User: A helix-borne methionine, flanked by small hydrophobic residues, marks the site on adenosylmethionine decarboxylase that this nanobody faces.

Target: MVHLPGTSVHLIADLDGCCRLDDAVHVEQVLRMAASAAKAHVVGVHLHHFGEAMGLTAVAMLAESHISIHTWPETGVAAVDLFVCGNNADATAGLAVIASMLGGRIARQHSLQRLGTDKPCHLP

Starting nanobody: QLQLVESGGGLVQAGGSMRLSCAASGSLSFYYDGWHRQAPGKQRELVAAILDAGTDLDDSVKGRFTISRDNTKNTVYLQMNSLKVEDTAVYYCARLDLSNGTFEYWGQGTQVTVSS

Predicted complex (target, then binder):
């Protein structure tokens, strides 16, 4: 399916009250399930720990976009970024799954429409 | 309008097994549904959740509980094995409201009692 660039949504959010923010296996599953809820396909996940109790950074690469998270286990907060492309994509549903699986609350969120141009988004 | 109806609870000895069912009045596709439990004097906690792409289990039940679903019967299952006294609780089926990230839709609950 070819997606036009003007159908891309970038949803950013801060979560607080989160648990399991230092569990790399769990965070990877969170991103994969969030991508599914957003109706996006994961092509790969990259995750990096910053050492003991420093949290982690993870990115799920999607066919045409990404979902990312940065975590602070010591304070229970996470920064989340869902950039999804396509008419059926649902960044809000993806965010809901992330919040639920981490036991957190959506403290702030902002949504931006991206790339409002004439050129279409090319799918893989 | 959505109805979630739990069944399958009861009394079981420690080490035993039990299967809970949650019948939904509509489709399960693309919904995030989960089993929560509330032990006496404790807050309700998510135990297991399921979505088209997979499942999530609380660490306290990994290896012992399995969540699954049958989309033709619109039913979510919780298979509980190797039950412990601390698993004693009222178990609720719930559905996440995907617009706000909170569990908004709840069943009536089913009691699970694990005796030593």
């Amino acid at each position: 399916m070819v997606h036009l660039p003007g159908t891309s949504v970038h949803l950013i959010a801060d979560l607080d009250g989160c648990c399991r923010l230092d569990d790399a296996v769990h965070v990877e599953q969170v991103l994969r399930m969030a991508a599914s809820a957003a109706k996006a396909h994961v092509v790969g996940v990259h995750l990096h720990h910053f050492g003991e109790a420093m949290g982690l950074t993870a990115v799920a690469m999607l066919a045409e976009s990404h979902i990312s998270i940065h975590t602070w286990p010591e304070t229970g907060v996470a920064a989340v970024d869902l950039f999804v492309c396509g008419n059926n994509a649902d960044a809000t549903a993806g965010l809901a799954v992330i919040a639920s699986m981490l036991g957190g609350r959506i403290a702030r969120q902002h949504s931006l429409q991206r790339l409002g141009t004439d050129k279409p988004c090319h799918l893989p | 309008q959505l109805q979630l109806v739990e069944s399958g609870g009861g009394l079981v000895q420690a080490g035993g097994s039990m299967r809970l069912s949650c019948a939904a009045s509509g489709s399960l596709s693309f919904y995030y549904d989960g089993w929560h439990r509330q032990a006496p004097g404790k807050q309700r906690e998510l135990v297991a959740a399921i979505l088209d792409a997979g499942t999530d289990l609380d660490d306290s039940v990994k290896g012992r509980f399995t969540i699954s679903r049958d989309n033709t019967k619109n039913t979510v299952y919780l298979q509980m094995n190797s039950l412990k006294v601390e698993d004693t609780a009222v178990y609720y089926c719930a559905r996440l409201d995907l617009s706000n990230g909170t569990f908004e839709y709840w069943g009536q609950g089913t009691q699970v009692t694990v005796s030593s």

How should I read the comparisons?

Model: Every structure and binding outcome here is computed, not measured. Each mutant is built on the running best and compared with it. Numbering is sequential along each chain, with no antibody scheme, and mutations are always in the binder.

User: G54 in CDR2 only grazes target Q29 and that methionine, M33. Is binding lost with G54M?

Model: No, predicted binding improves, and G54M is kept. The new side chain rests against target R32, M33 and S36, probably covering helix surface that glycine leaves bare.

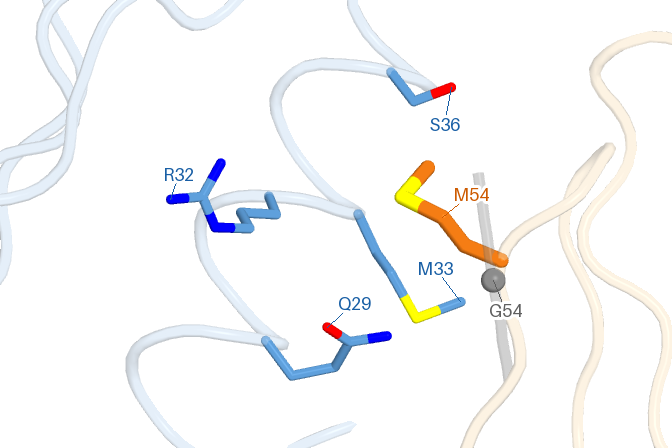
G54M, with the old residue in gray, the new one in orange, and target Q29, R32, M33 and S36 in blue. Each close-up shows one of several predicted models, with close polar atoms joined by dashes; the discussion ignores those that don't recur across predictions.

User: L51 in CDR2 sits against target M33, S36 and A37, and L98 in CDR3 against target A93. Real talk, is L51Q with L98M bad news for binding?

Model: Yes, predicted binding suffers badly, so both are dropped. The complex is too uncertain to read contacts from. A polar amide may suit that hydrophobic patch poorly, but neither mutation is tested alone.

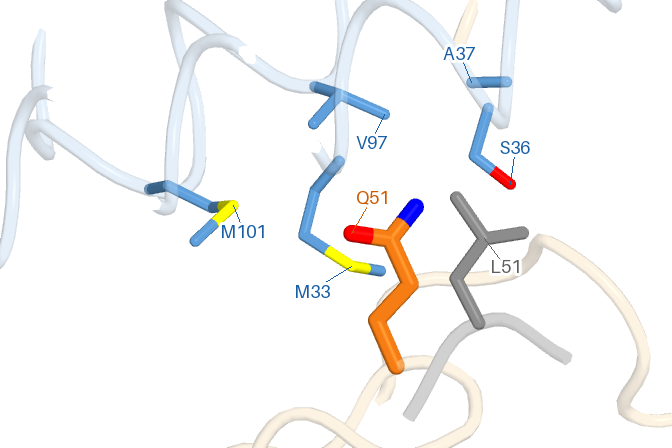
L51Q, with target M33, S36, A37, V97 and M101.

User: S99 in CDR3 just brushes target T92. Does binding survive S99D intact?

Model: Yes, it is predicted to stay about level. Aspartate also only brushes T92, and the running best keeps serine.

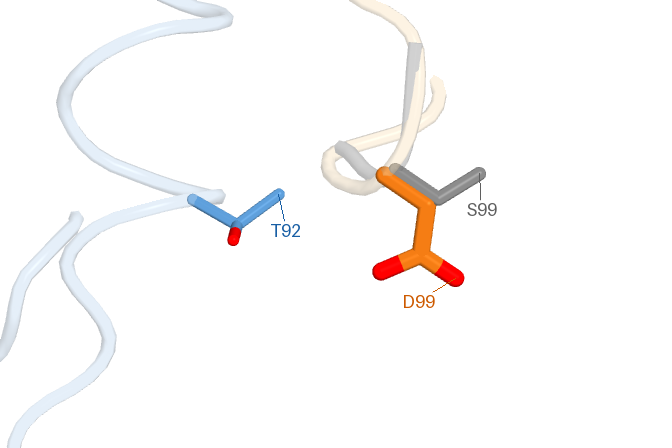
S99D beside target T92.

User: L57 in CDR2 scarcely reaches target R20. Is binding lost with L57Y?

Model: No, a large gain is predicted, and L57Y joins the running best. Tyrosine hardly reaches R20 either, so its own contacts don't explain this. Elsewhere, binder Y32 and D56 gain hydrogen bonds to target S100 and H26 respectively, and binder F30 meets target A37, while binder L96 leaves S100. The effect may be an indirect shift in how the nanobody sits.

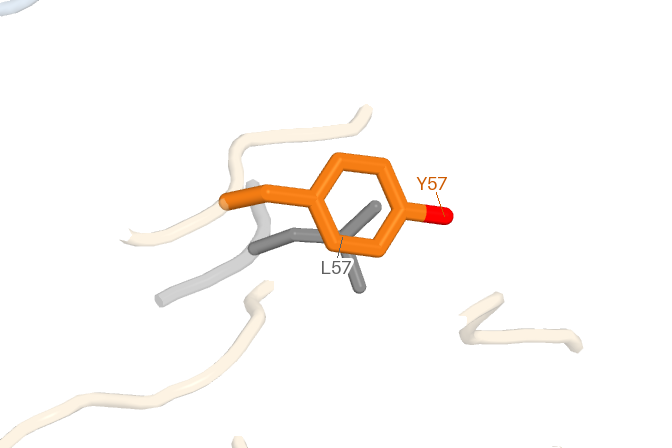
L57Y, with no target residue near enough to draw.

User: F103 in CDR3 has no lasting contact with the target. Is F103L bad news?

Model: No, the prediction is neutral. Leucine finds no steady partner either, and F103 stays.

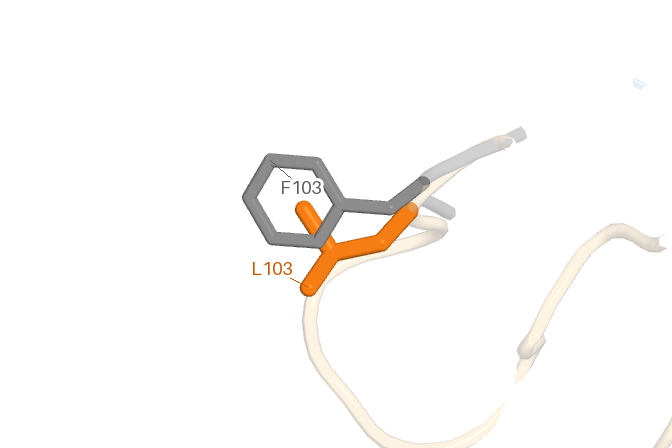
F103L, with no target residue within drawing range.

User: F30 in CDR1 lies against target A37 and K39. D56 in CDR2 hydrogen-bonds to target H26 and touches Q29 and M101. Does binding survive F30W plus D56K?

Model: No, it weakens sharply in the prediction, and neither is kept. Tryptophan hydrogen-bonds to the target's A37 backbone and still meets K39. Lysine lies along target Q29, M33 and M101 without the H26 bond, and the hydrogen bonds from binder Y32 and T55 also go. Losing these polar links may be the cost, though either mutation could be responsible.

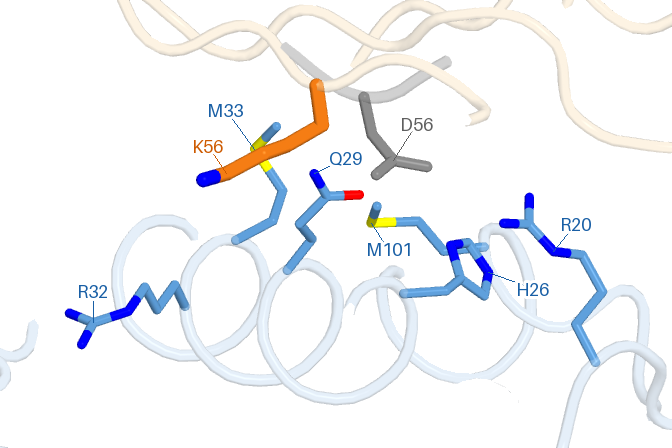
D56K, with target R20, H26, Q29, R32, M33 and M101.

User: In CDR3, S99 now has no steady contact, and T102 rests on target A93. Is binding lost with S99D plus T102G?

Model: No, computed binding rises, and both carry forward. D99 forms a salt bridge with target K39, while G102 only skims target A93 and A96. Binder Y32 loses its bond to target S100, and binder M54 leaves target R32. Either the new charge or the reduced bulk could be helping.

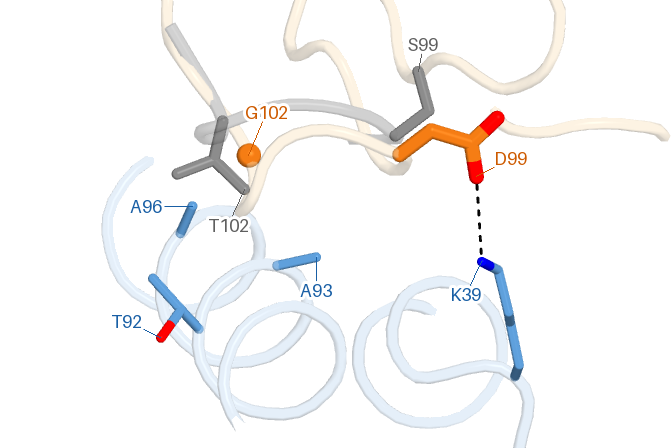
T102G and S99D, with target K39, T92, A93 and A96.

User: G101 in CDR3 skims target A89, T92, A93 and A96. Real talk, is G101T bad news?

Model: No, predicted binding hardly moves. Threonine settles against target A89 and T92 without evident benefit, so glycine stays.

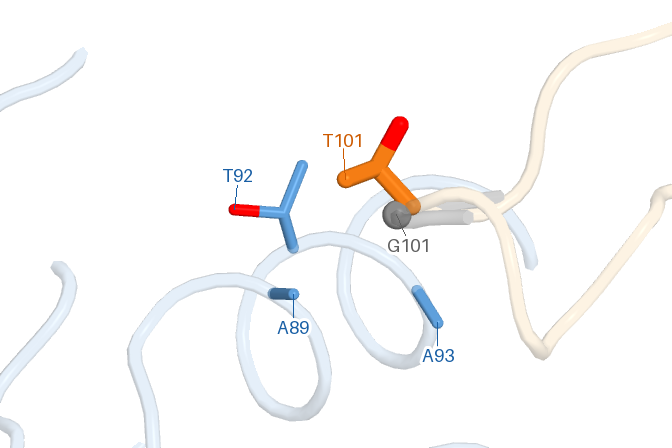
G101T, with target A89, T92 and A93.

User: A49 in CDR2 grazes target M33, and binder G102 grazes target A93 and A96. Does binding survive A49L with G102Y?

Model: No, a steep decline is predicted, and the running best stands. Leucine reaches target M33 and M101, while tyrosine hydrogen-bonds to target D90 and covers T92, A93 and A96. Binder L46, however, loses target M101. Despite the added contacts, bulk at either position may disturb the fit.

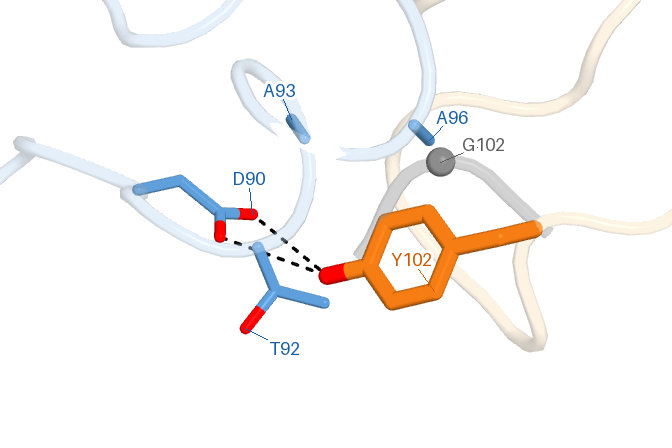
G102Y, with target D90, T92, A93 and A96.

User: Binder D99 pairs with target K39. Is binding lost on reverting it with D99S?

Model: No, it is predicted to be preserved, although serine loses the salt bridge. That points to T102G as the source of the earlier gain. An exposed ion pair often adds little, because water competes for both charges. The running best retains D99.

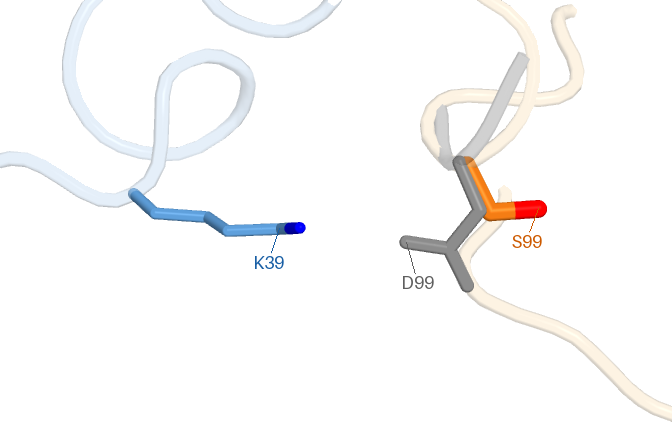
D99S beside target K39.

User: Binder G102 sits lightly by target A93 and A96. Is G102M alone bad news?

Model: Yes, modelled binding suffers greatly, so glycine stays. Methionine finds no stable contact. Binder M54 and L96 gain some packing, but binder F30, L46 and D56 lose their links to target A37, M101 and H26 respectively. Glycine probably permits a close approach or a loop shape that larger residues prevent.

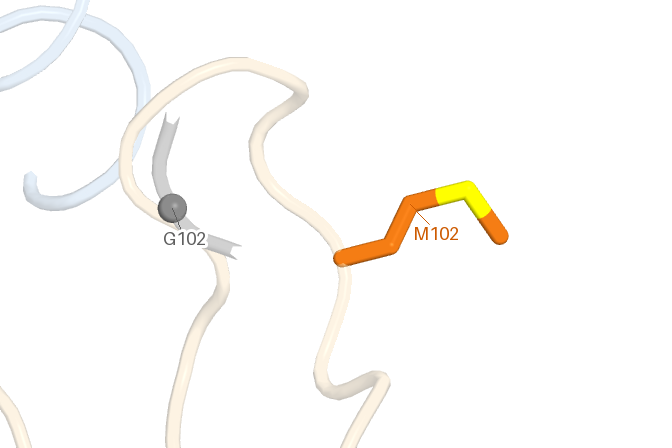
G102M, with the old binder laid onto the new pose and no target residue near enough to draw.

User: L98 in CDR3 now touches target A37 and A93. Does binding survive L98Y intact?

Model: No, it is expected to weaken, and leucine stays. Tyrosine meets the same alanines, and binder Y32 and E104 gain hydrogen bonds to target S100. However, binder F30 leaves target A37 and K39, and the D99 salt bridge breaks. The ring may be too large to fit without displacing its neighbours.

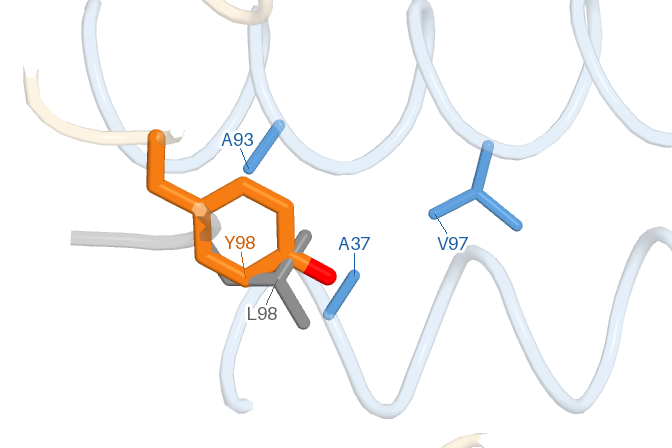
L98Y, with target A37, A93 and V97.

User: Back to binder G101, lightly touching target A89, T92, A93 and A96. Is binding lost with G101M?

Model: No, predicted binding holds about level. Like threonine, methionine lies against target A89 and T92, suggesting spare room here. The running best is unchanged.

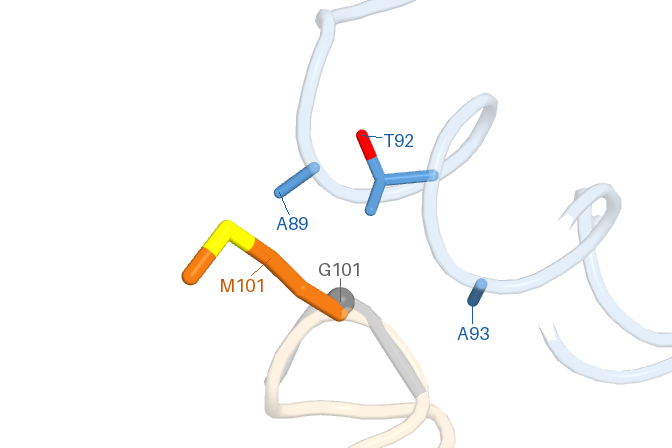
G101M, with target A89, T92 and A93.

User: Binder F30 leans on target A37 and K39. Real talk, is F30H bad news?

Model: No, it is neutral news in the prediction. Histidine keeps both contacts, and binder Y32 and D52 gain hydrogen bonds to target S100 and S36 respectively. A more polar ring seems to serve equally well, but F30 stays.

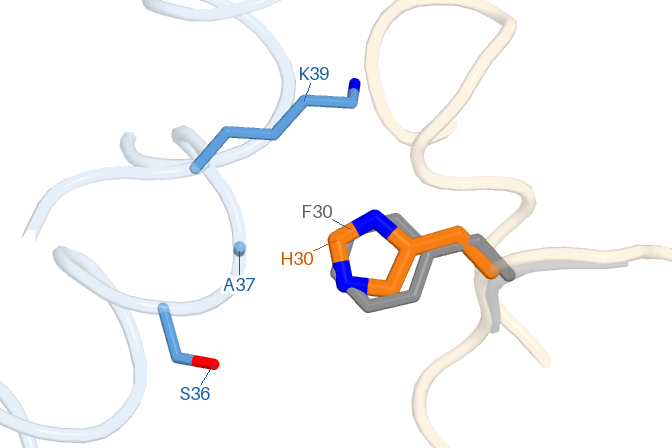
F30H, with target S36, A37 and K39.

User: Binder M54 rests on target M33, and binder L98 on target A37 and A93. Does binding survive M54I plus L98M?

Model: No, computed binding weakens, and both are dropped. Each keeps its contacts, with isoleucine adding target R32 and methionine adding target V97, while binder Y32 slips off target S100. The contacts don't clearly explain the decline, which may reflect side-chain shape at either position.

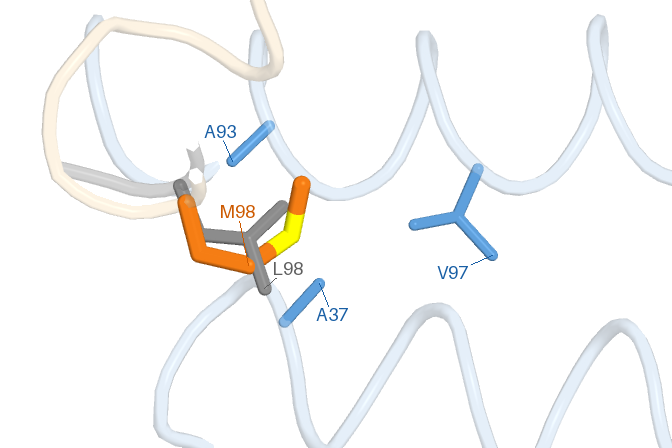
L98M, with target A37, A93 and V97.

User: At that same contact with target M33, is binding lost with M54L alone?

Model: No, it is predicted to be preserved. Leucine covers target R32 and M33, so another sizeable hydrophobic residue can apparently do the job. Binder Y32 leaves target S100 here too, making that an unlikely cause of the previous decline. M54 stays.

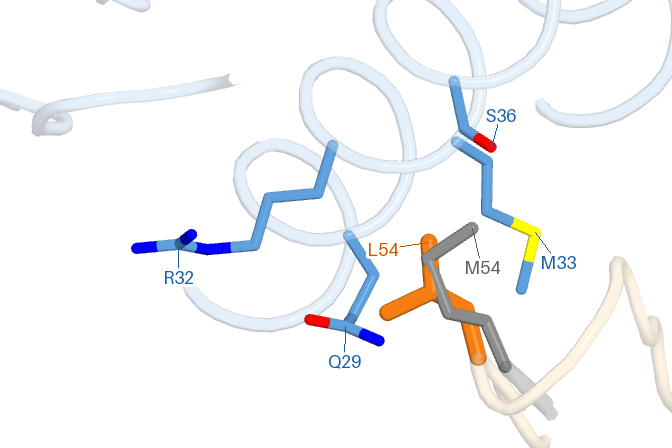
M54L, with target Q29, R32, M33 and S36.

User: With binder M54 on target M33 and binder G102 skimming target A93 and A96, is M54S plus G102F bad news?

Model: Yes, predicted binding drops steeply, and neither is kept. Serine only grazes target M33 and S36, phenylalanine presses on target T92 and A93, and binder D99 loses its salt bridge. Lost packing at 54 and added bulk at 102 both fit earlier results, but their shares can't be separated.

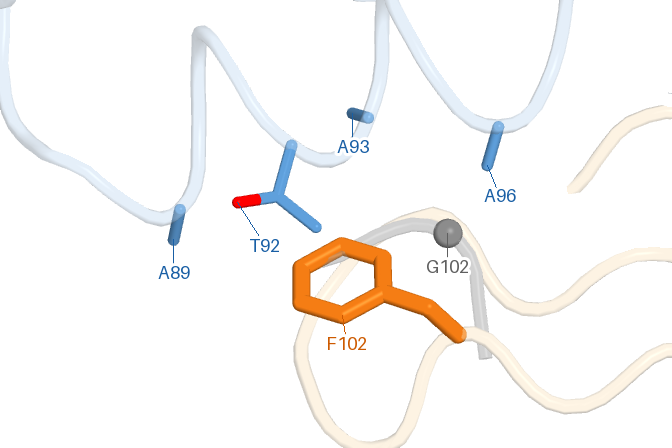
G102F, with target A89, T92, A93 and A96.

User: Y32 in CDR1 nestles against target M33, V97, S100 and M101. Does binding survive Y32F intact?

Model: Yes, essentially intact, as modelled. Phenylalanine keeps all but the S100 contact, suggesting that the hydroxyl adds little. Y32 stays.

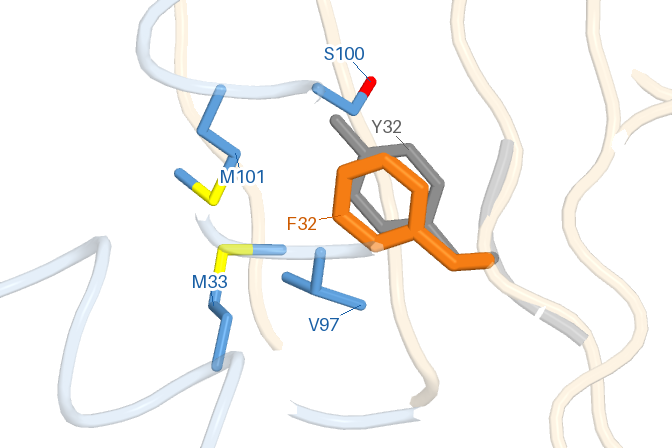
Y32F, with target M33, V97, S100 and M101.

User: Which design comes out best overall?

Model: The one carrying G54M, L57Y, S99D and T102G. It is predicted to bind far better than the start, with a confidently modelled interface.

Final nanobody: QLQLVESGGGLVQAGGSMRLSCAASGSLSFYYDGWHRQAPGKQRELVAAILDAMTDYDDSVKGRFTISRDNTKNTVYLQMNSLKVEDTAVYYCARLDLDNGGFEYWGQGTQVTVSS

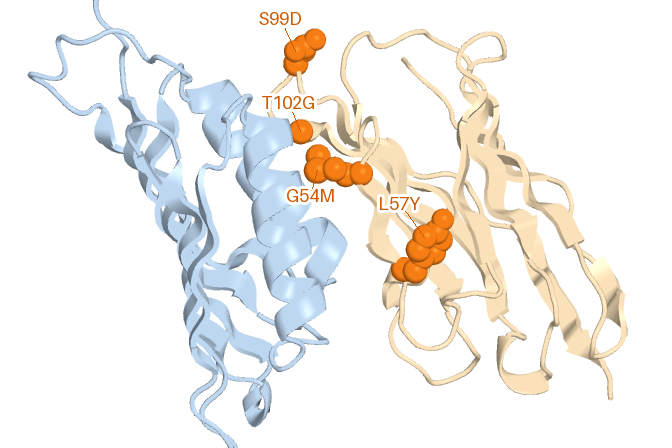
The final complex, with the target in pale blue, the binder in pale orange and side chains that differ from the start as orange spheres.

User: What does this target want from a binder?

Model: The predictions favor hydrophobic cover for its helices. Binder Y32, L51 and M54 gather around target M33, binder L96 and L98 cover target A37, A93, A96 and V97, and framework L46 meets target M101. Around that core, binder T55 and D56 hydrogen-bond to target Q29 and H26, and binder D58 pairs with target R20.

On the binder, they favor methionine or leucine at 54, tyrosine at 57, glycine at 102 and leucine over tyrosine at 98. Phenylalanine or histidine serves at 30, and tyrosine or phenylalanine at 32, while 99, 101 and 103 tolerate the changes tried. They argue most clearly against bulk at 102. Glutamine at 51 and lysine at 56 also look risky, though each appears only alongside another mutation.